# Designing a nanobody against a bacterial cupin protein

The target is a bacterial cupin type-2 domain-containing protein.

Target sequence: MKKMNLLENQEFNDLNPHAQTLLANNHNRIMRFMLKPGQLLKEHQAPSSAVNIVVLEGHGLFSDAEGNTQELGPLDLIVYEPGEKHAVQALEQNLVFLAILKESPMQEFSKEVGVMA

Starting nanobody, numbered sequentially along the chain: QVQLVESGGGLVQAGGSLRLSCAASGRTDSIDAMGWFRQAQGKEREFVATIYLDFPFRYYTNSVKGRFTISRDDATNTVYLQMNSLKPEDTAIYYCAASRSRSIARFRQVEFPDYWGQGTQVTVSS

Folding the sequences together gives this model.
């Protein structure tokens, strides 16, 4: 059993989004992303897993593969299918979101811009 | 340094459609985003839509979502605004705008764009 508070110990970078791996094992990968206002997490995908995203703080624009965006705020959920490209930009406030993916045992992840950042 | 020229405005009945064009010329390699604002008589200029020029990322103000579509033609440095299901409240002067940076939060503010077109009138009659 592991417990952590997702609003504590947040860390932001000055230039680029901060991506933090909270858990990675044979069953899942849990990441927390922390973006200052206006920071852009460029187009990325997870080729072998859906990406389940929950916004924790702030508001951001989340794109689909065609580039159309939706604004999401705290407690909004968005799910990307395996291989679905997406990009994220923080709006006026710090944006914090959680990403949960399946971790495949004994594999190397496909490397593309933004893959499991 | 960058010139923006709008075209495609006019008079149309409610429920109709118009397509606005904005051709960019000059040092267009220095701009990262283009978009549209509008100003109705007696009101402040307000954001309508924006598109990034280097990857697919589009954003619309809520009142036009589902009715307006912003697109671009990289070959001609032209951005389009397809306006469908037009309403009388869409009546305004539409301005093309461009920015040297990518920030939708800032692009939504009238002070942020670095370059502006002259505007094109759109009038929607009831």
């Amino acid at each position: 059993m592991k417990k952590m508070n997702l609003l504590e110990n947040q860390e932001f970078n000055d230039l680029n989004p901060h991506a933090q791996t909270l858990l990675a094992n044979n069953h899942n990968r849990i990441m927390r992303f922390m973006l200052k206002p206006g920071q852009l997490l460029k187009e990325h995908q997870a080729p072998s897993s859906a990406v389940n995203i929950v916004v924790l703080e702030g508001h951001g624009l989340f794109s689909d593969a065609e580039g159309n965006t939706q604004e999401l705020g705290p407690l909004d959920l968005i799910v990307y299918e395996p291989g679905e490209k997406h990009a994220v930009q923080a709006l006026e406030q710090n944006l914090v979101f959680l990403a949960i993916l399946k971790e495949s045992p004994m594999q190397e992840f496909s490397k593309e811009v933004g893959v499991m950042a | 340094q960058v010139q923006l020229v709008e075209s495609g405005g006019g008079l149309v009945q409610a429920g109709g459609s118009l397509r606005l064009s904005c051709a960019a010329s000059g040092r267009t390699d220095s701009i990262d985003a283009m978009g549209w604002f509008r100003q109705a008589q007696g009101k402040e200029r307000e954001f309508v839509a924006t598109i990034y020029l280097d990857f697919p990322f589009r954003y619309y103000t809520n009142s036009v979502k589902g009715r307006f579509t912003i697109s671009r033609d990289d070959a001609t440095n032209t951005v389009y605004l397809q306006m469908n299901s037009l309403k009388p409240e869409d009546t305004a002067i539409y301005y093309c705008a461009a920015s040297r940076s990518r920030s939708i939060a800032r692009f939504r503010q009238v002070e942020f764009p670095d370059y502006w077109g002259q505007g094109t009138q759109v009038t929607v009659s009831s």

All structures and effects described here come from computer predictions, and none has been confirmed by experiment.

## CDR3 near the target's Q89 and L91

The first candidate, S103N/A105L in the binder's CDR3, was predicted to strengthen binding. A105 had rested against the target's L91 and E92, and the longer leucine also reached P37 and G38. N103 only brushed the target's G38 and Q89. Elsewhere, the binder's Y52 and R102 gained contact with the target's L40, and I104 with Q89. Fuller nonpolar coverage by leucine is a plausible explanation, although the mutations were not separated. Both entered the running best.

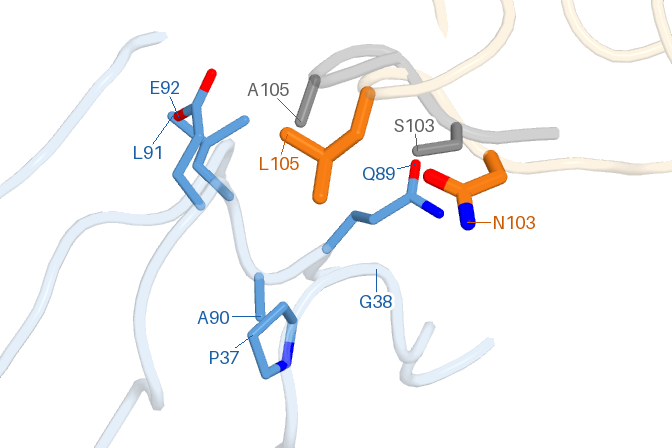
S103N/A105L beside the target's P37, G38 and Q89 to E92, with old side chains gray, new ones orange and target residues blue. The close-ups each come from a single predicted structure, whose polar contacts are dashed; only those that persist from model to model count as bonds in the text.

With I104Y/L105K, predicted affinity was much lower. I104 had touched the target's L61 and Q89, while L105 covered the patch around L91. The model could not place this variant reliably, so its contacts are unknown. A bulky ring might crowd the first site and a charge might suit the second poorly. Neither mutation was kept.

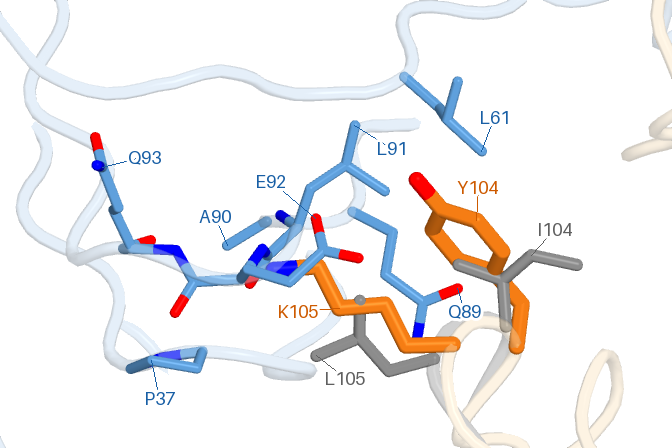
I104Y/L105K overlaid on the earlier pose, near the target's P37, L61, Q89 and L91.

## CDR2 and its CDR3 partners

F55V, in CDR2, was computed to be strongly unfavorable. Phenylalanine had lain against the target's L40, K42, E43 and A87, whereas valine only grazed them. A new contact between the binder's P56 and the target's E43 did not compensate. Since valine is also hydrophobic, the loss suggests that this site needs the reach and flat face of a ring.

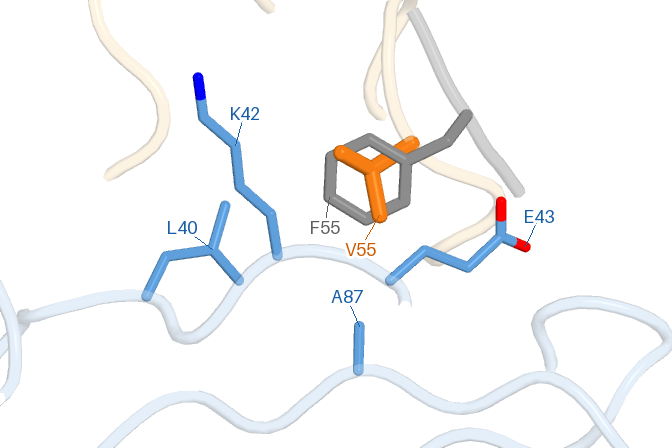
F55V beside the target's L40, K42, E43 and A87.

F55W/Y59F was predicted to bind far worse than the running best. Both positions stayed aromatic, yet no dependable pose emerged. Tryptophan may be too large for the space F55 filled. However, Y59, which leaned on the target's L61, lost its hydroxyl at the same time, so either mutation could be responsible.

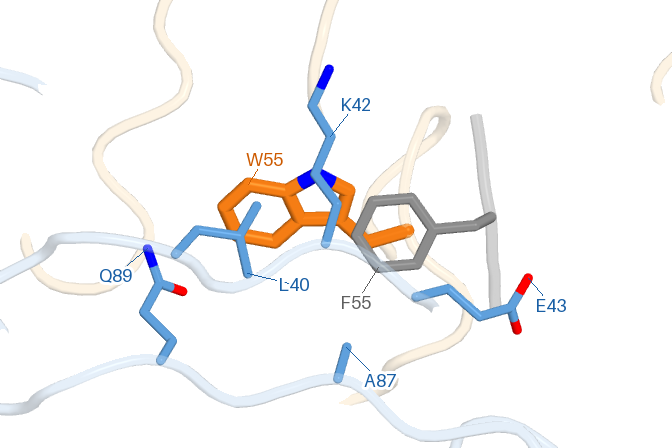
F55W superimposed on the earlier pose, with the target's L40, K42, E43, A87 and Q89.

The pairing Y59F/L105P was predicted to destabilize the complex greatly, and its binding mode was uncertain. Proline restricts the backbone and lacks the reach that took leucine to the target's P37. Because Y59F again had a companion, the value of the tyrosine hydroxyl remained unresolved.

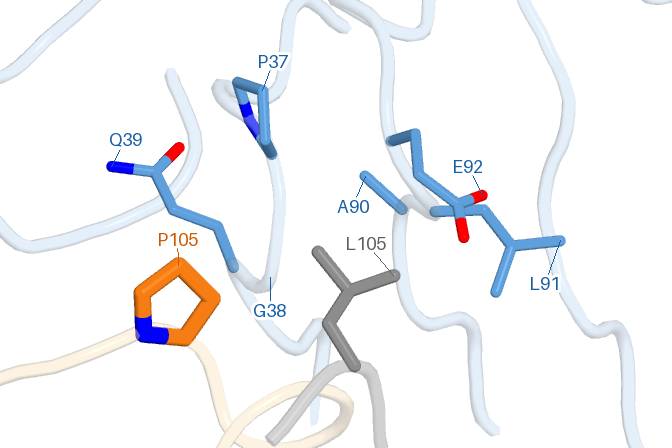
L105P laid over the earlier pose, near the target's P37, G38, L91 and E92.

## CDR2 along the target's E66 to T69

On its own, R58Y was predicted to weaken binding sharply. The arginine had donated a hydrogen bond to the backbone of the target's E66, while its main chain paired with those of G67 and T69. Tyrosine kept the G67 pairing and one bond to T69, and it added contact with N68. It lost the E66 bond and the main-chain pairing with T69. Those directional bonds apparently mattered more than the added contact.

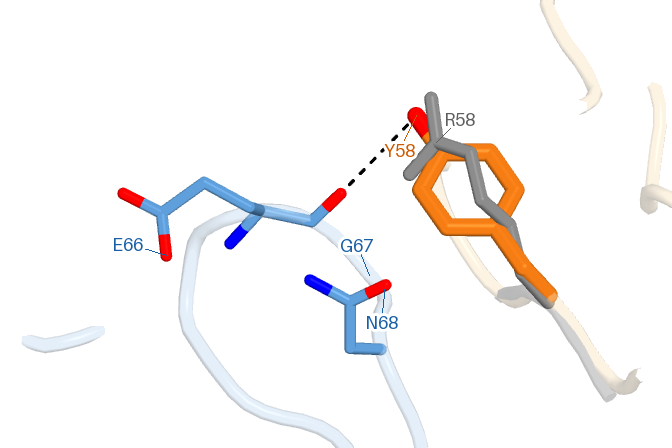
R58Y beside the target's E66, G67 and N68.

Predicted affinity was also far lower for R58P, which had no well-defined pose. Proline has no backbone NH to donate and no side chain able to bond to the target's E66. It would therefore be expected to disrupt both parts of the arginine's role, and R58 stayed.

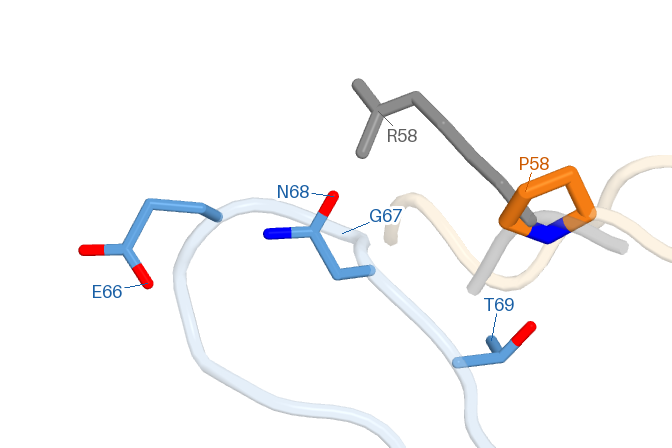
R58P with the target's E66 to T69.

## Charged and polar groups across the interface

F55D/R108N was computed to be highly unfavorable. In the running best, R108 of CDR3 formed a salt bridge with the target's E92, which neutral asparagine cannot reproduce. Aspartate also put a negative charge where the F55 ring had met the target's L40 and A87. Either could have hurt, and the model offered no trustworthy arrangement to distinguish them.

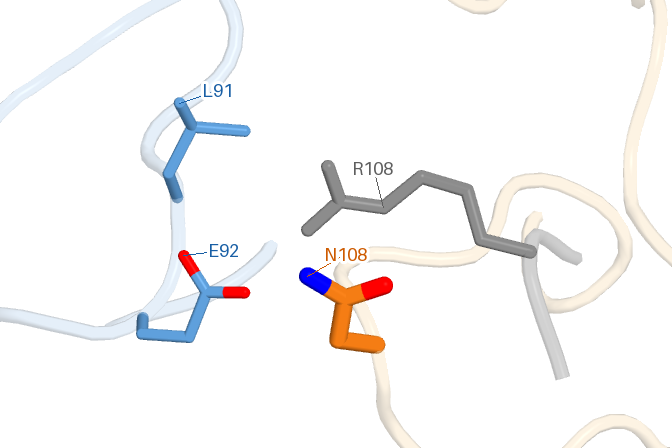
R108N overlaid on the earlier pose, beside the target's L91 and E92.

The CDR3 candidate R102S/R108H was predicted to bind much worse, again without a reliable placement. R102 had sat near the target's K42, a like charge, but it also touched L40 and bonded through its backbone to Q89. Serine would relieve the repulsion while probably giving up the L40 contact. Histidine, short and mostly neutral, would be a poor substitute in the salt bridge to the target's E92.

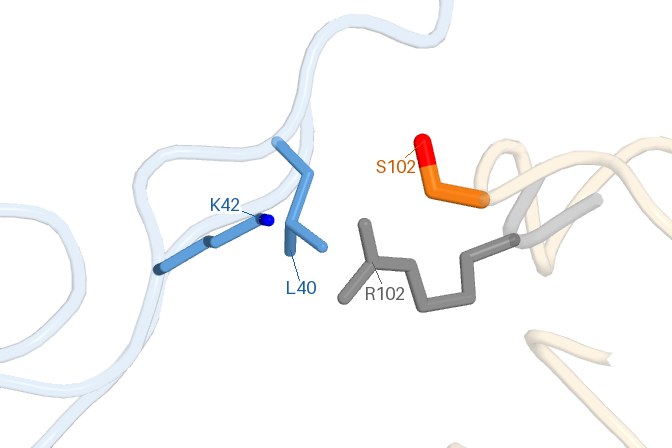
R102S near the target's L40 and K42.

For F55E/R58N, predicted affinity was much lower. The pose shifted, and E55 touched the target's K42 and E43, with a hydrogen bond to the E43 backbone, but no longer covered L40 or A87. N58 preserved the main-chain pairing while trading the bond to the target's E66 for one to N68. The binder's R102 also lost contact with the target's L40. The new polar bonds seemingly could not replace what was surrendered.

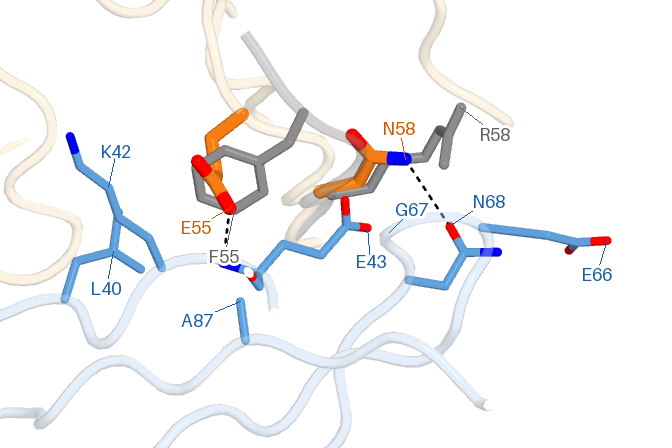
F55E/R58N among the target's L40, K42, E43, E66 to N68 and A87.

## CDR1 and the contact with the target's L61

I31L/I104V was predicted to stabilize the complex. Position 31, in CDR1, had no consistent target contact with either side chain. In CDR3, the smaller V104 kept its contact with the target's L61 and its backbone hydrogen bond to Q89, but no longer nestled against Q89. No added contact explains the gain, and neither mutation can be credited alone. Both were carried into the running best.

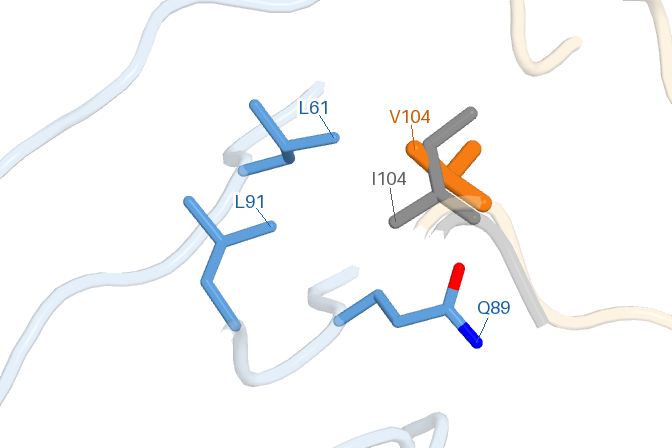
I104V beside the target's L61, Q89 and L91.

## The surface around the target's L40 and A87

F55Q was predicted to weaken binding severely. Like valine before it, glutamine made only glancing contact with the target's L40, K42, E43 and A87. The binder's P56, F57 and V104 picked up contacts with the target's E43, L40 and Q89, respectively, without rescuing the result. A flexible polar chain thus appeared to be no substitute for the ring.

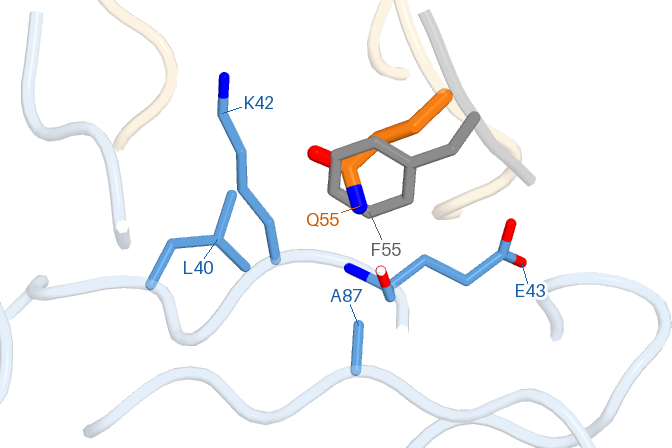
F55Q with the target's L40, K42, E43 and A87.

The combination P56G/R102V was computed to be very unfavorable and left the pose unresolved. P56 had only skimmed the target, but its rigidity may help position F55 and F57, whereas glycine would loosen CDR2. Valine at 102 might also fall short of the target's L40. As with serine, removing the like charge near the target's K42 brought no net benefit in this pairing.

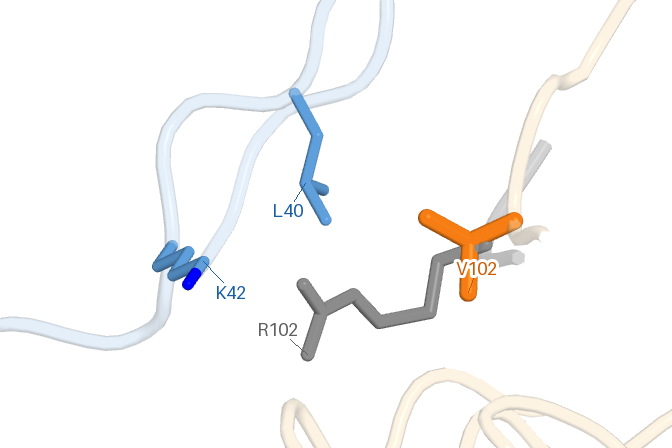
R102V superimposed on the earlier pose, near the target's L40 and K42.

Y52W/F55S, both in CDR2, was predicted to destabilize the complex substantially. Y52 had touched the target's L40 and hydrogen-bonded to Q89. Tryptophan is bulkier and lacks the hydroxyl, while serine offers little of the F55 surface. With no credible pose available, and other F55 replacements already faring poorly, this candidate said little about position 52 itself.

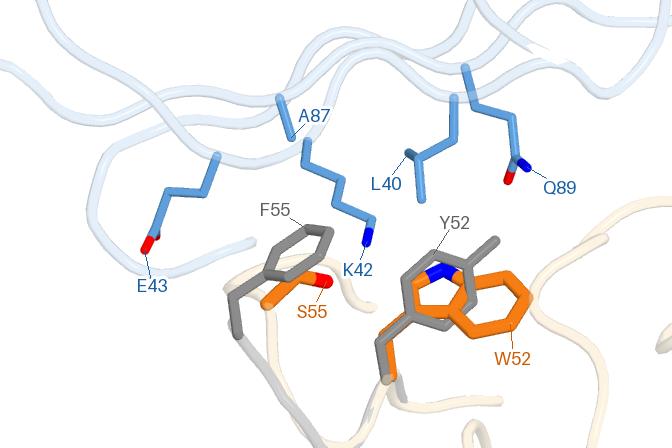
Y52W/F55S laid over the earlier pose, with the target's L40, K42, E43, A87 and Q89.

F57I/R58S was predicted to bind far worse and could not be positioned with confidence. The F57 ring had spanned the target's L61, S63, T69, A87 and Q89, an area that isoleucine would struggle to cover. Serine, in turn, is probably too short to bond to the target's E66 backbone. The running best was unchanged.

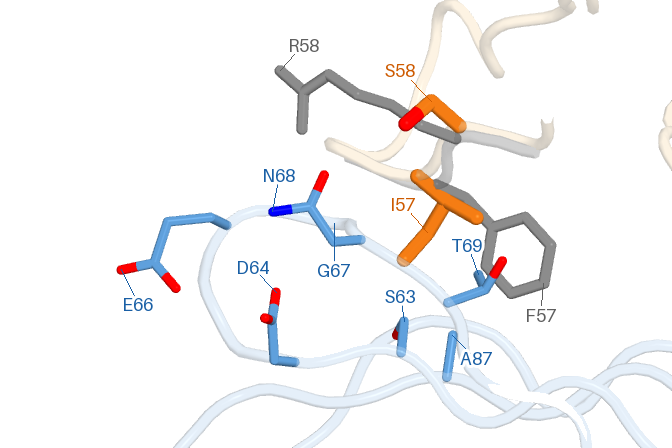
F57I/R58S overlaid on the earlier pose, near the target's S63, E66 to T69 and A87.

## CDR3 and its neighbors at the interface

The single CDR3 mutation F112G was computed to be favorable. Neither phenylalanine nor glycine made lasting contact with the target, so the contacts do not explain the result. Removing the ring may have let the loop settle more comfortably, although that is conjecture. G112 joined the running best.

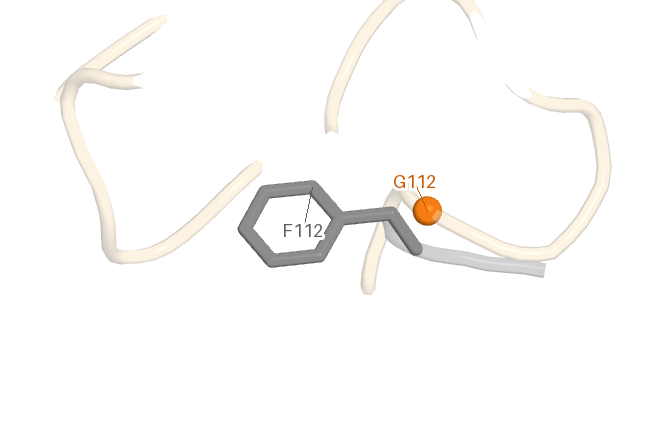
F112G, with no target residue close enough to be drawn.

Y59V/L105K was predicted to weaken binding greatly. V59 still touched the target's L61, but K105 retained contact only with E92, losing P37 and L91. The binder's V104 gained contact with the target's Q89 but lost its backbone hydrogen bond there. Lysine might seem a natural partner for E92, yet both candidates containing it fared poorly. This suggests that nonpolar coverage matters more at 105, although the lysine was never tested alone.

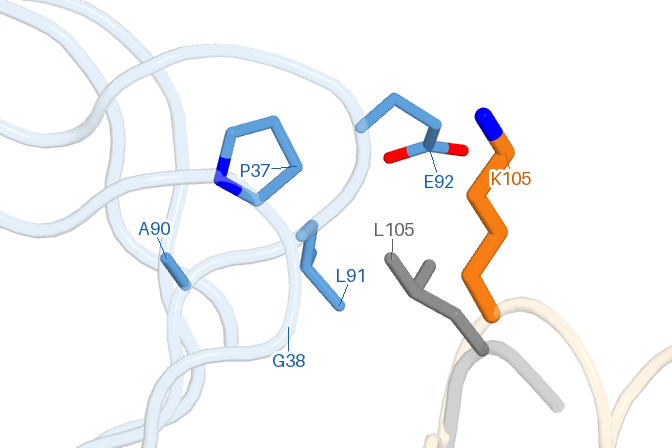
L105K beside the target's P37, G38, A90, L91 and E92.

Predicted affinity was far lower with F55G/R108P, and the model found no convincing pose. Glycine removed the ring that covered the target's L40 and A87. Proline removed the charge that paired with the target's E92 and may have distorted CDR3. Neither was retained.

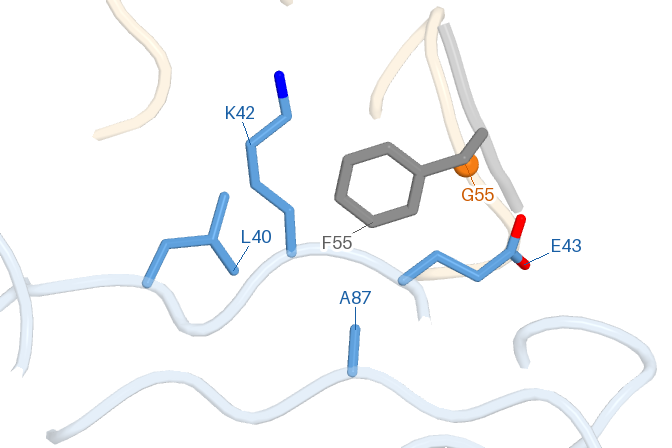
F55G superimposed on the earlier pose, with the target's L40, K42, E43 and A87.

## What the target wants from a binder

The best design overall carried I31L/S103N/I104V/A105L/F112G. It was predicted to bind far better than the starting nanobody, with a confidently modelled interface.

Final sequence: QVQLVESGGGLVQAGGSLRLSCAASGRTDSLDAMGWFRQAQGKEREFVATIYLDFPFRYYTNSVKGRFTISRDDATNTVYLQMNSLKPEDTAIYYCAASRSRNVLRFRQVEGPDYWGQGTQVTVSS

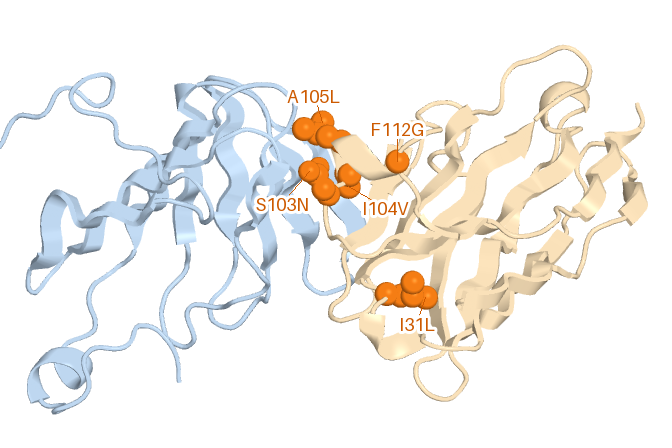
The whole final complex, with the target pale blue, the binder pale orange and side chains that differ from the start as orange spheres.

The predictions favor keeping CDR2 intact. The clearest requirements are phenylalanine at 55, covering the target's L40, K42, E43 and A87, and arginine at 58, bonding along the target's E66 to T69. Single substitutions at both positions were computed to be costly. The aromatic Y52, F57 and Y59 complete the contact around the target's L40, L61 and Q89, although they were only changed in combination.

In CDR3, the predictions favor a compact hydrophobic residue at 104 against the target's L61, and leucine at 105 against P37 and L91. They also support keeping R102 by the target's L40 and R108 paired with E92, with the same caution about combined mutations. Backbone hydrogen bonds from 102 and 104 to the target's Q89 appear worth preserving, and glycine is preferred to phenylalanine at 112, outside the contact surface.

The changes to avoid, according to the predictions, are small or polar replacements for F55, loss of the R58 hydrogen bonds and, less certainly, lysine or proline at 105 and bulkier rings at 52, 55 or 104.